Researcher: The target is an SCP2 domain-containing protein from a Chloroflexota bacterium: MSDSEAASAAQTGRQTTQQLVRNELRRRLAEEALTAAAEQVEALLREAALELRPFPPFPGAFFTMGVEVEPDGVRDKNIGCVIVTEEGTLRELQLSFDDEGPAAFLGANDPVSMRDETLAELGDVSAQDRLTLAMNGLDAVSDLLENQPQ

The starting design is a 69-residue minibinder: DEEFEEYLKKLIKAYKKMKKKTIKKLKKQGKSEEEIKKHVHRDAKILFYQYLLPYMSYEEIDELRDKLN

Here is the predicted structure of the unmutated complex.
């Protein structure tokens, strides 16, 4: 390798490193923007949910109040059944079982006696999916508010 | 694969068992057919989203719920 070729390779390496840094900064700024947007939409969702009176039961539930949030547009295809609560928060509705968890359910002789409805916090949801769920929730609550009798 | 198919069969069997007992309990409580139908559909949605994602898509799970109810 000639000295000229070595110098060109070194310049290319520095340019590539500079590009990686710029890309990381853009990604970070984009995630911060999405988080801020999600927080703003969540605040609007809370306001809308507080106007919804009476707050509806989740379809078919005996104990849980909630507005179903559709998963349309989420990238993480592992997000469970999401609802908007009476307080206007997003939660995952789960069936929980005694201390033994879902393994006990799958082998249980009487699974009905072992179950309960629980609300879990949304886990490691990306900023983008957080925003999508908040928007879908706001749409669902807004639709109900438009159809309320006055 | 074969492991998922066995898991799915076990989950469906457990759900059907739970559904039969739920229906019996709700009928004894005097619940209407419509109330019972909504409850078992809800149970299927919560349960299958909880245990079958991401191995089945949302659409596949919803189709399964409808076939079972």
């Amino acid at each position: 390798m000639s000295d000229s070729e070595a110098a060109s390779a070194a310049q290319t390496g520095r340019q590539t490193t500079q590009q990686l840094v710029r890309n990381e900064l853009r990604r970070r700024l984009a995630e911060e923007a999405l988080t801020a947007a999600a927080e703003q939409v969540e605040a609007l969702l809370r306001e809308a949910a507080l106007e919804l009176r009476p707050f509806p039961p989740f379809p078919g539930a005996f104990f849980t109040m909630g507005v179903e949030v559709e998963p349309d547009g989420v990238r993480d295809k592992n997000i469970g059944c999401v609802i908007v609560t009476e307080e206007g928060t997003l939660r995952e509705l789960q069936l929980s079982f005694d201390d033994e968890g879902p393994a006990a359910f799958l082998g249980a002789n009487d699974p009905v006696s072992m179950r309960d409805e629980t609300l879990a916090e949304l886990g490691d949801v990306s900023a983008q999916d957080r925003l999508t769920l908040a928007m879908n929730g706001l749409d669902a609550v807004s639709d109900l508010l438009e159809n309320q009798p006055q | 694969d074969e492991e998922f198919e066995e898991y799915l069969k076990k989950l469906i069997k457990a759900y059907k068992k739970m559904k039969k007992k739920t229906i019996k309990k709700l009928k004894k409580q005097g619940k209407s057919e419509e109330e019972i139908k909504k409850h078992v559909h809800r149970d299927a949605k919560i349960l299958f989203y909880q245990y079958l994602l991401p191995y089945m898509s949302y659409e596949e799970i919803d189709e399964l719920r409808d076939k079972l109810n």

Where do they meet?

Modeller: Binder helix 2 lies against the target strand carrying L93, Q94 and L95, flanked by salt bridges to target E68 and R115. Helix 1 covers target F105, L106 and V112, while a binder loop and helix 3 meet the target loop around N78. Both the structures and the effects on binding come from computation, with nothing measured. Each candidate is compared with the template, the best design so far.

Researcher: Binder Y51, in helix 2, rests against target P102. What does Y51->R do?

Modeller: It is predicted to be neutral, so the template stays. Arginine hydrogen-bonds to the backbone of target L95, perhaps offsetting the lost ring contact.

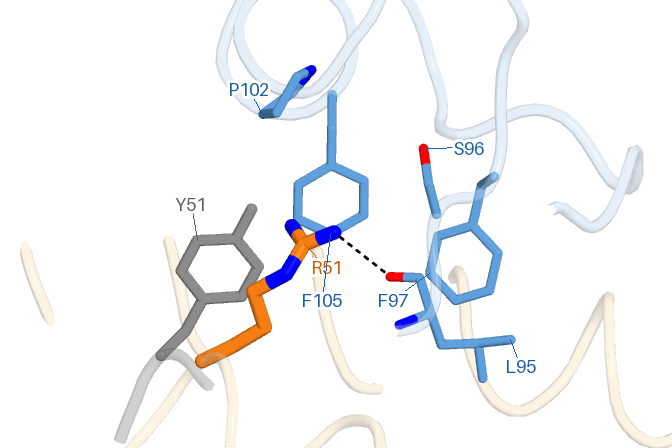
Y51->R near target L95 and P102, with the old side chain gray, the new one orange and target residues blue. Each close-up shows one of several predicted models, with close polar atoms joined by dashes; the description keeps to bonds found in a majority of the models.

Researcher: And L11->R in helix 1, where leucine touches target F105 and L106?

Modeller: That is predicted to be strongly deleterious. No reliable pose emerges, plausibly because a charge suits this hydrophobic patch poorly.

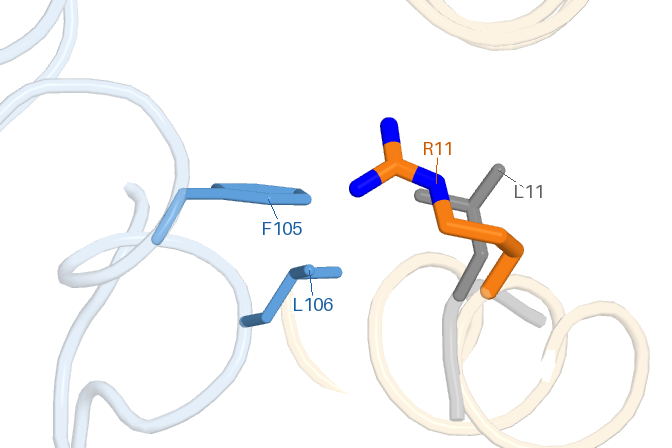
L11->R overlaid on the template pose, beside target F105 and L106.

Researcher: R42->M replaces a helix 2 arginine that grazes target F58, P59 and G60. How does it fare?

Modeller: It is predicted to be strongly deleterious, leaving the binder's placement uncertain. Such light contacts do not explain the loss.

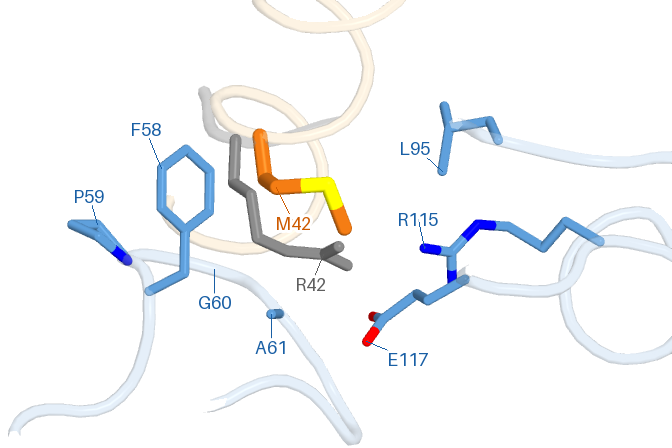
R42->M near target F58, P59 and G60.

Researcher: What about Y15->A in helix 1? The tyrosine just brushes target F105.

Modeller: The change is predicted to be strongly deleterious, with no convincing complex. The ring may support the binder's own fold.

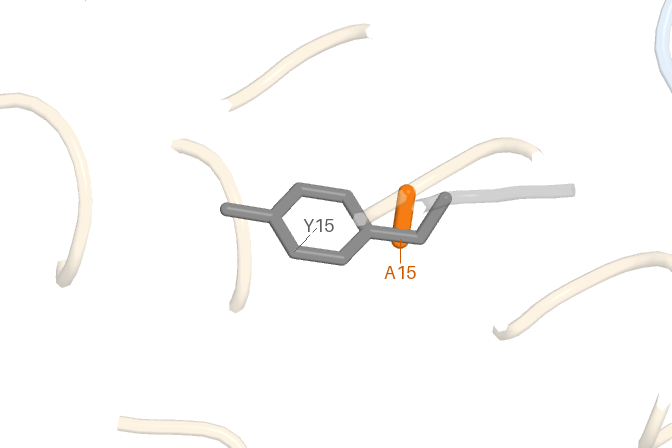
Y15->A, with no target residue close enough to show.

Researcher: Binder H39, in helix 2, leans on target F62. What happens with H39->Q?

Modeller: Glutamine is predicted to be strongly deleterious. The binder finds no dependable position, suggesting that a flat ring matters beside that phenylalanine.

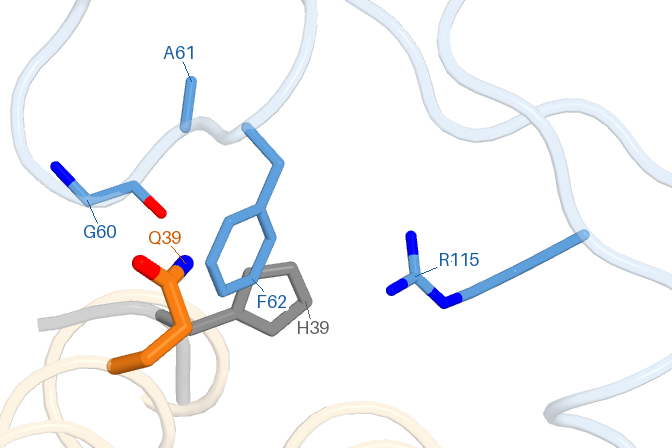
H39->Q overlaid on the template pose, near target G60, A61 and F62.

Researcher: And Y7->L, where the helix 1 tyrosine skims target L106?

Modeller: It is predicted to be deleterious. Leucine makes no lasting target contact, perhaps for lack of reach, and binder P54 loses target N78.

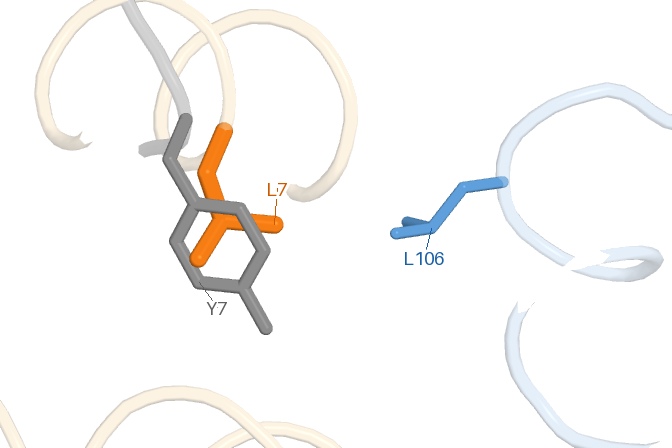
Y7->L beside target L106.

Researcher: M18->Q/Y51->V/L53->N alters helix 1, helix 2 and the following loop, at residues touching target V112, P102 and N78 respectively. What results?

Modeller: The combination is predicted to be strongly deleterious, without a credible pose. Lost nonpolar surface could be responsible, but no single change can be blamed.

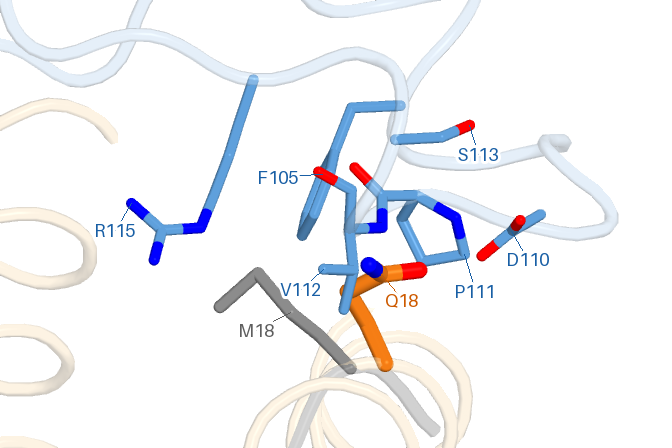
M18->Q overlaid on the template pose, near target F105, P111 and V112.

Researcher: What about L53->F alone, at the loop leucine against target N78?

Modeller: It is predicted to be strongly deleterious. The docking becomes uncertain, possibly because the rigid ring crowds the target loop.

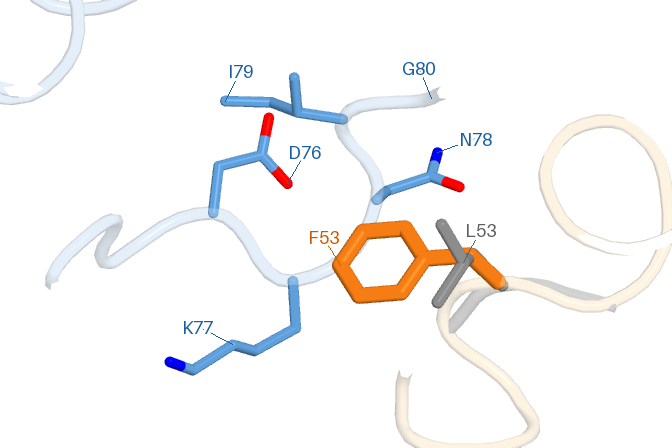
L53->F overlaid on the template pose, near target K77, N78 and I79.

Researcher: Binder K21, in helix 1, forms a salt bridge with target D110 and touches V112. What does K21->Q do?

Modeller: It is predicted to be strongly beneficial, and this candidate becomes the template. Glutamine hydrogen-bonds to the backbone of target N109 and V112 and nestles against D110, P111 and V112. Its amide, both donor and acceptor, probably fits this stretch better than a flexible charge. Binder H39 also gains a hydrogen bond to the backbone of target P59.

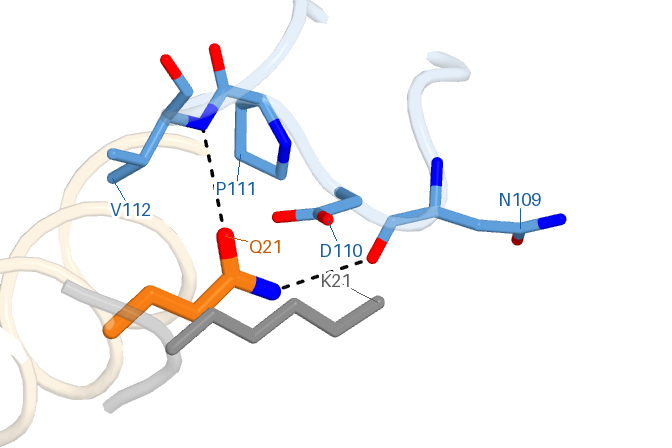
K21->Q among target N109, D110, P111 and V112.

Researcher: Consider K38->M/Y49->W/Y58->H. In helix 2, K38 touches target P59, and Y49 meets target G80 and C81. In helix 3, Y58 contacts target P71, V74 and K77 and hydrogen-bonds to the I79 backbone.

Modeller: Together they are predicted to be strongly deleterious, with no trustworthy pose. Resizing both rings may spoil their fit, though the individual effects cannot be separated.

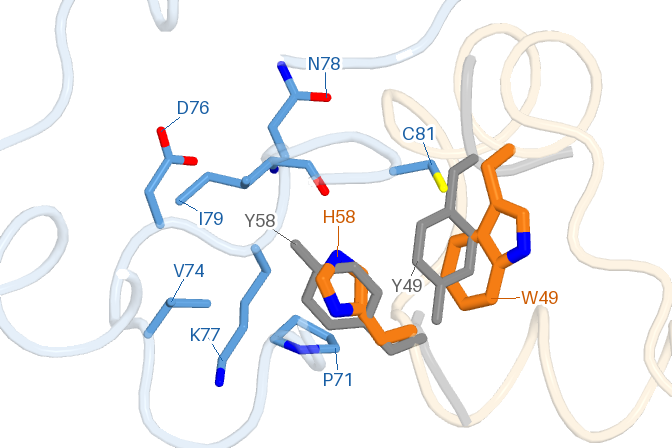
Y58->H and Y49->W overlaid on the template pose, near target P71, I79 and C81.

Researcher: And L53->E, replacing the loop leucine beside target N78?

Modeller: Glutamate is predicted to be strongly deleterious, and no clear binding arrangement appears. Like phenylalanine, it may fit this loop poorly, and its charge could repel nearby target D76.

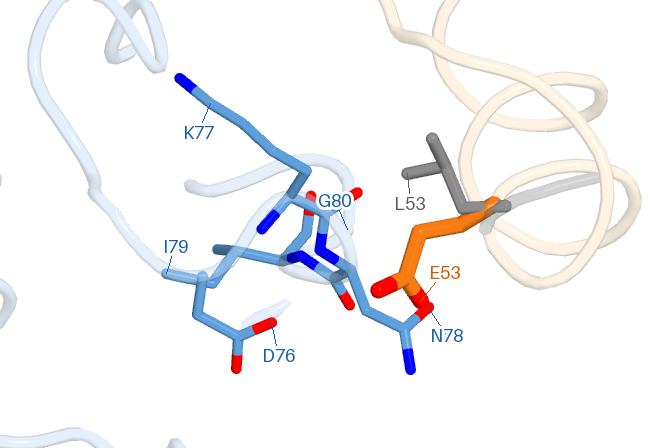
L53->E overlaid on the template pose, near target D76, K77 and N78.

Researcher: Binder I46, in helix 2, sits against target F58, L93, Q94 and L95. How does I46->N fare?

Modeller: It is predicted to be strongly deleterious. Asparagine touches target C81, L93 and L95 and hydrogen-bonds to the L93 backbone, but that probably cannot repay burying a polar group. Binder Y7 and L11 also lose contact with the target's F105 and L106 patch.

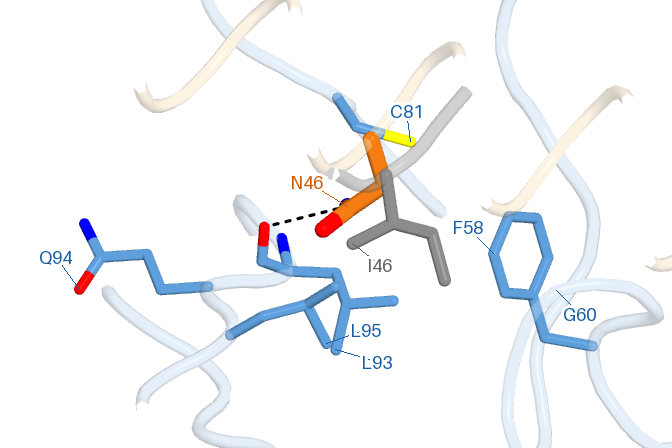
I46->N among target F58, C81, L93 and L95.

Researcher: What of D43->E in helix 2, where aspartate pairs with target R115?

Modeller: The change is predicted to be beneficial and joins the template. The salt bridge persists, while binder H39 loses its contacts with target P59. The extra methylene may improve the bridge's geometry, although the contacts alone do not explain the gain.

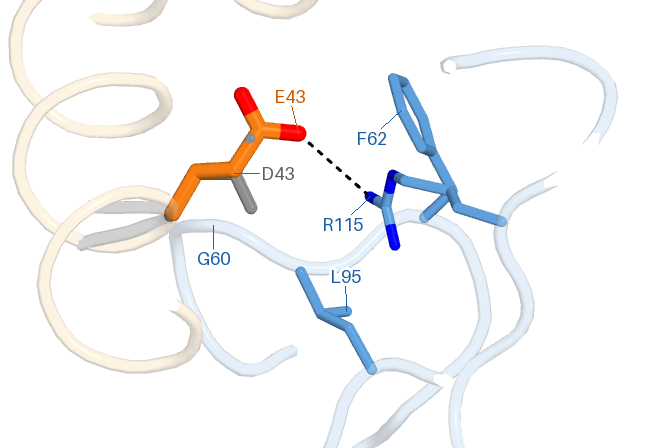
D43->E near target F62, L95 and R115.

Researcher: In I23->T/H39->F/L53->T, the helix 1 isoleucine has no stable target contact, the histidine touches target G60, A61 and F62, and the leucine touches target N78. What follows?

Modeller: The set is predicted to be neutral and is not kept. Phenylalanine retains the histidine's partners and adds target P59, consistent with a preference for a ring. Threonine hydrogen-bonds to the backbone of target K77 and may be compact enough for this loop. Gains and losses could also be cancelling.

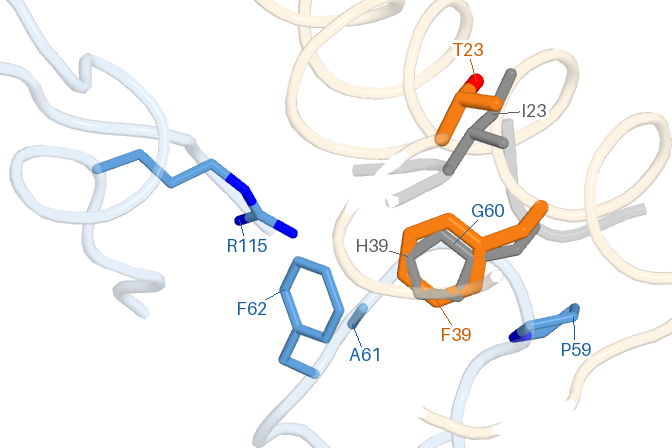
H39->F and I23->T, with target P59, G60, A61 and F62.

Researcher: Binder R42 now lies against target F58 and P59 and forms a salt bridge with E68. What about R42->Q?

Modeller: It is predicted to be strongly deleterious, with the pose unresolved. Losing the bridge might contribute, but methionine also fared badly in a template without it.

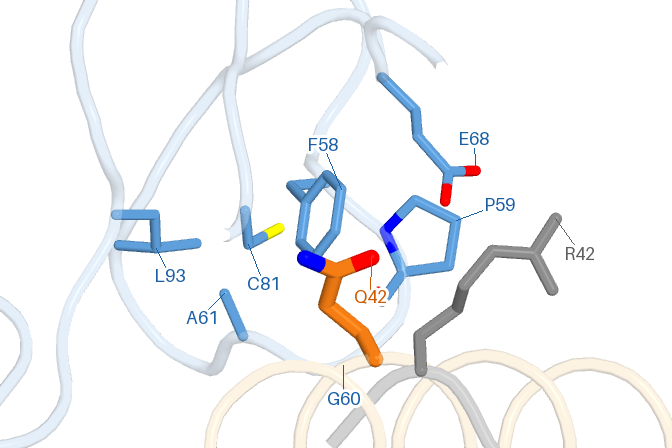
R42->Q overlaid on the template pose, near target F58, P59 and E68.

Researcher: L8->K/A14->F/R42->G replaces that same arginine and two helix 1 residues: L8, without a regular target partner, and A14, touching target F105 and L106. What is the outcome?

Modeller: The combination is predicted to be beneficial, and all three changes carry forward. Binder F14 reaches target F97, F105 and P111, K8 has no consistent contact, and G42 only skirts target F58, P59 and G60. Filling a hydrophobic space with the new ring is a plausible reason, but no candidate isolates it. Arginine is evidently dispensable in this setting; the contacts do not explain why glycine is tolerated when methionine and glutamine are not.

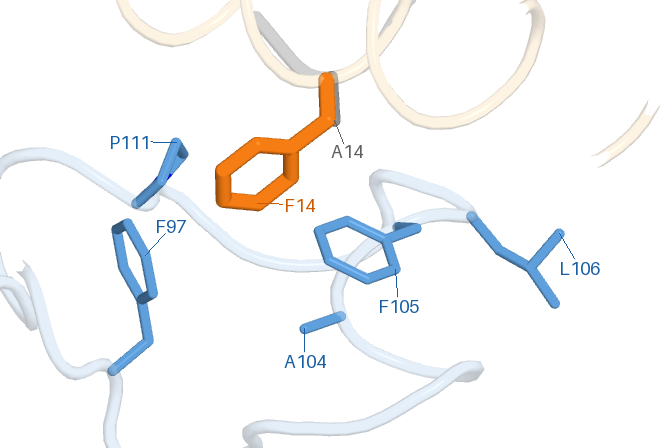
A14->F among target F97, F105 and P111.

Researcher: And Y58->A? The helix 3 tyrosine still contacts target P71, V74, K77 and the I79 backbone.

Modeller: It is predicted to be deleterious, so tyrosine stays. Alanine keeps only target P71, and binder L53 and P54 lose target N78. The ring and its hydrogen bond probably anchor this end.

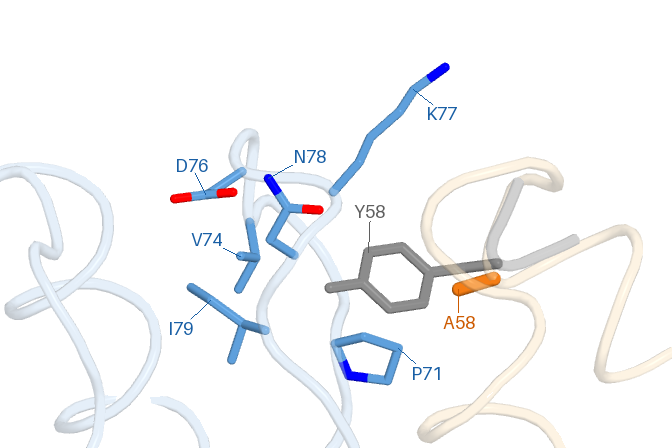
Y58->A near target P71, V74, K77 and I79.

Researcher: Which design comes out best?

Modeller: The one carrying L8->K/A14->F/K21->Q/R42->G/D43->E, predicted to be far better than the start, with a confidently modelled interface: DEEFEEYKKKLIKFYKKMKKQTIKKLKKQGKSEEEIKKHVHGEAKILFYQYLLPYMSYEEIDELRDKLN

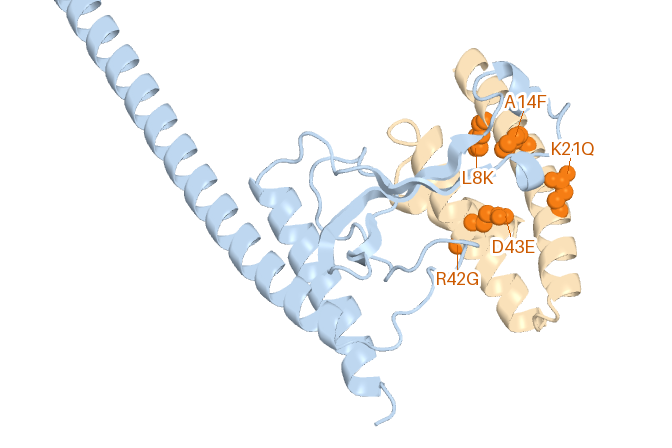
The final complex, with the target pale blue, the binder pale orange and side chains differing from the start as orange spheres.

Researcher: What does this target want from a binder?

Modeller: The predictions favor a hydrophobic center: binder I46 and L47 against the strand around target L95, and binder L11, F14 and M18 across target F97, F105 and P111. Around it, they favor glutamine at binder 21 beside target V112, glutamate at 43 facing target R115, and tyrosine at 58 reaching the target I79 backbone. Binder K45 adds salt bridges and Q50 a backbone hydrogen bond, though neither is varied.

They also favor keeping binder Y7 and Y15, a ring at 39 beside target F62, and leucine or possibly threonine at 53. The changes to avoid are arginine at 11, a polar amide at 46, phenylalanine or glutamate at 53, and methionine or glutamine at 42.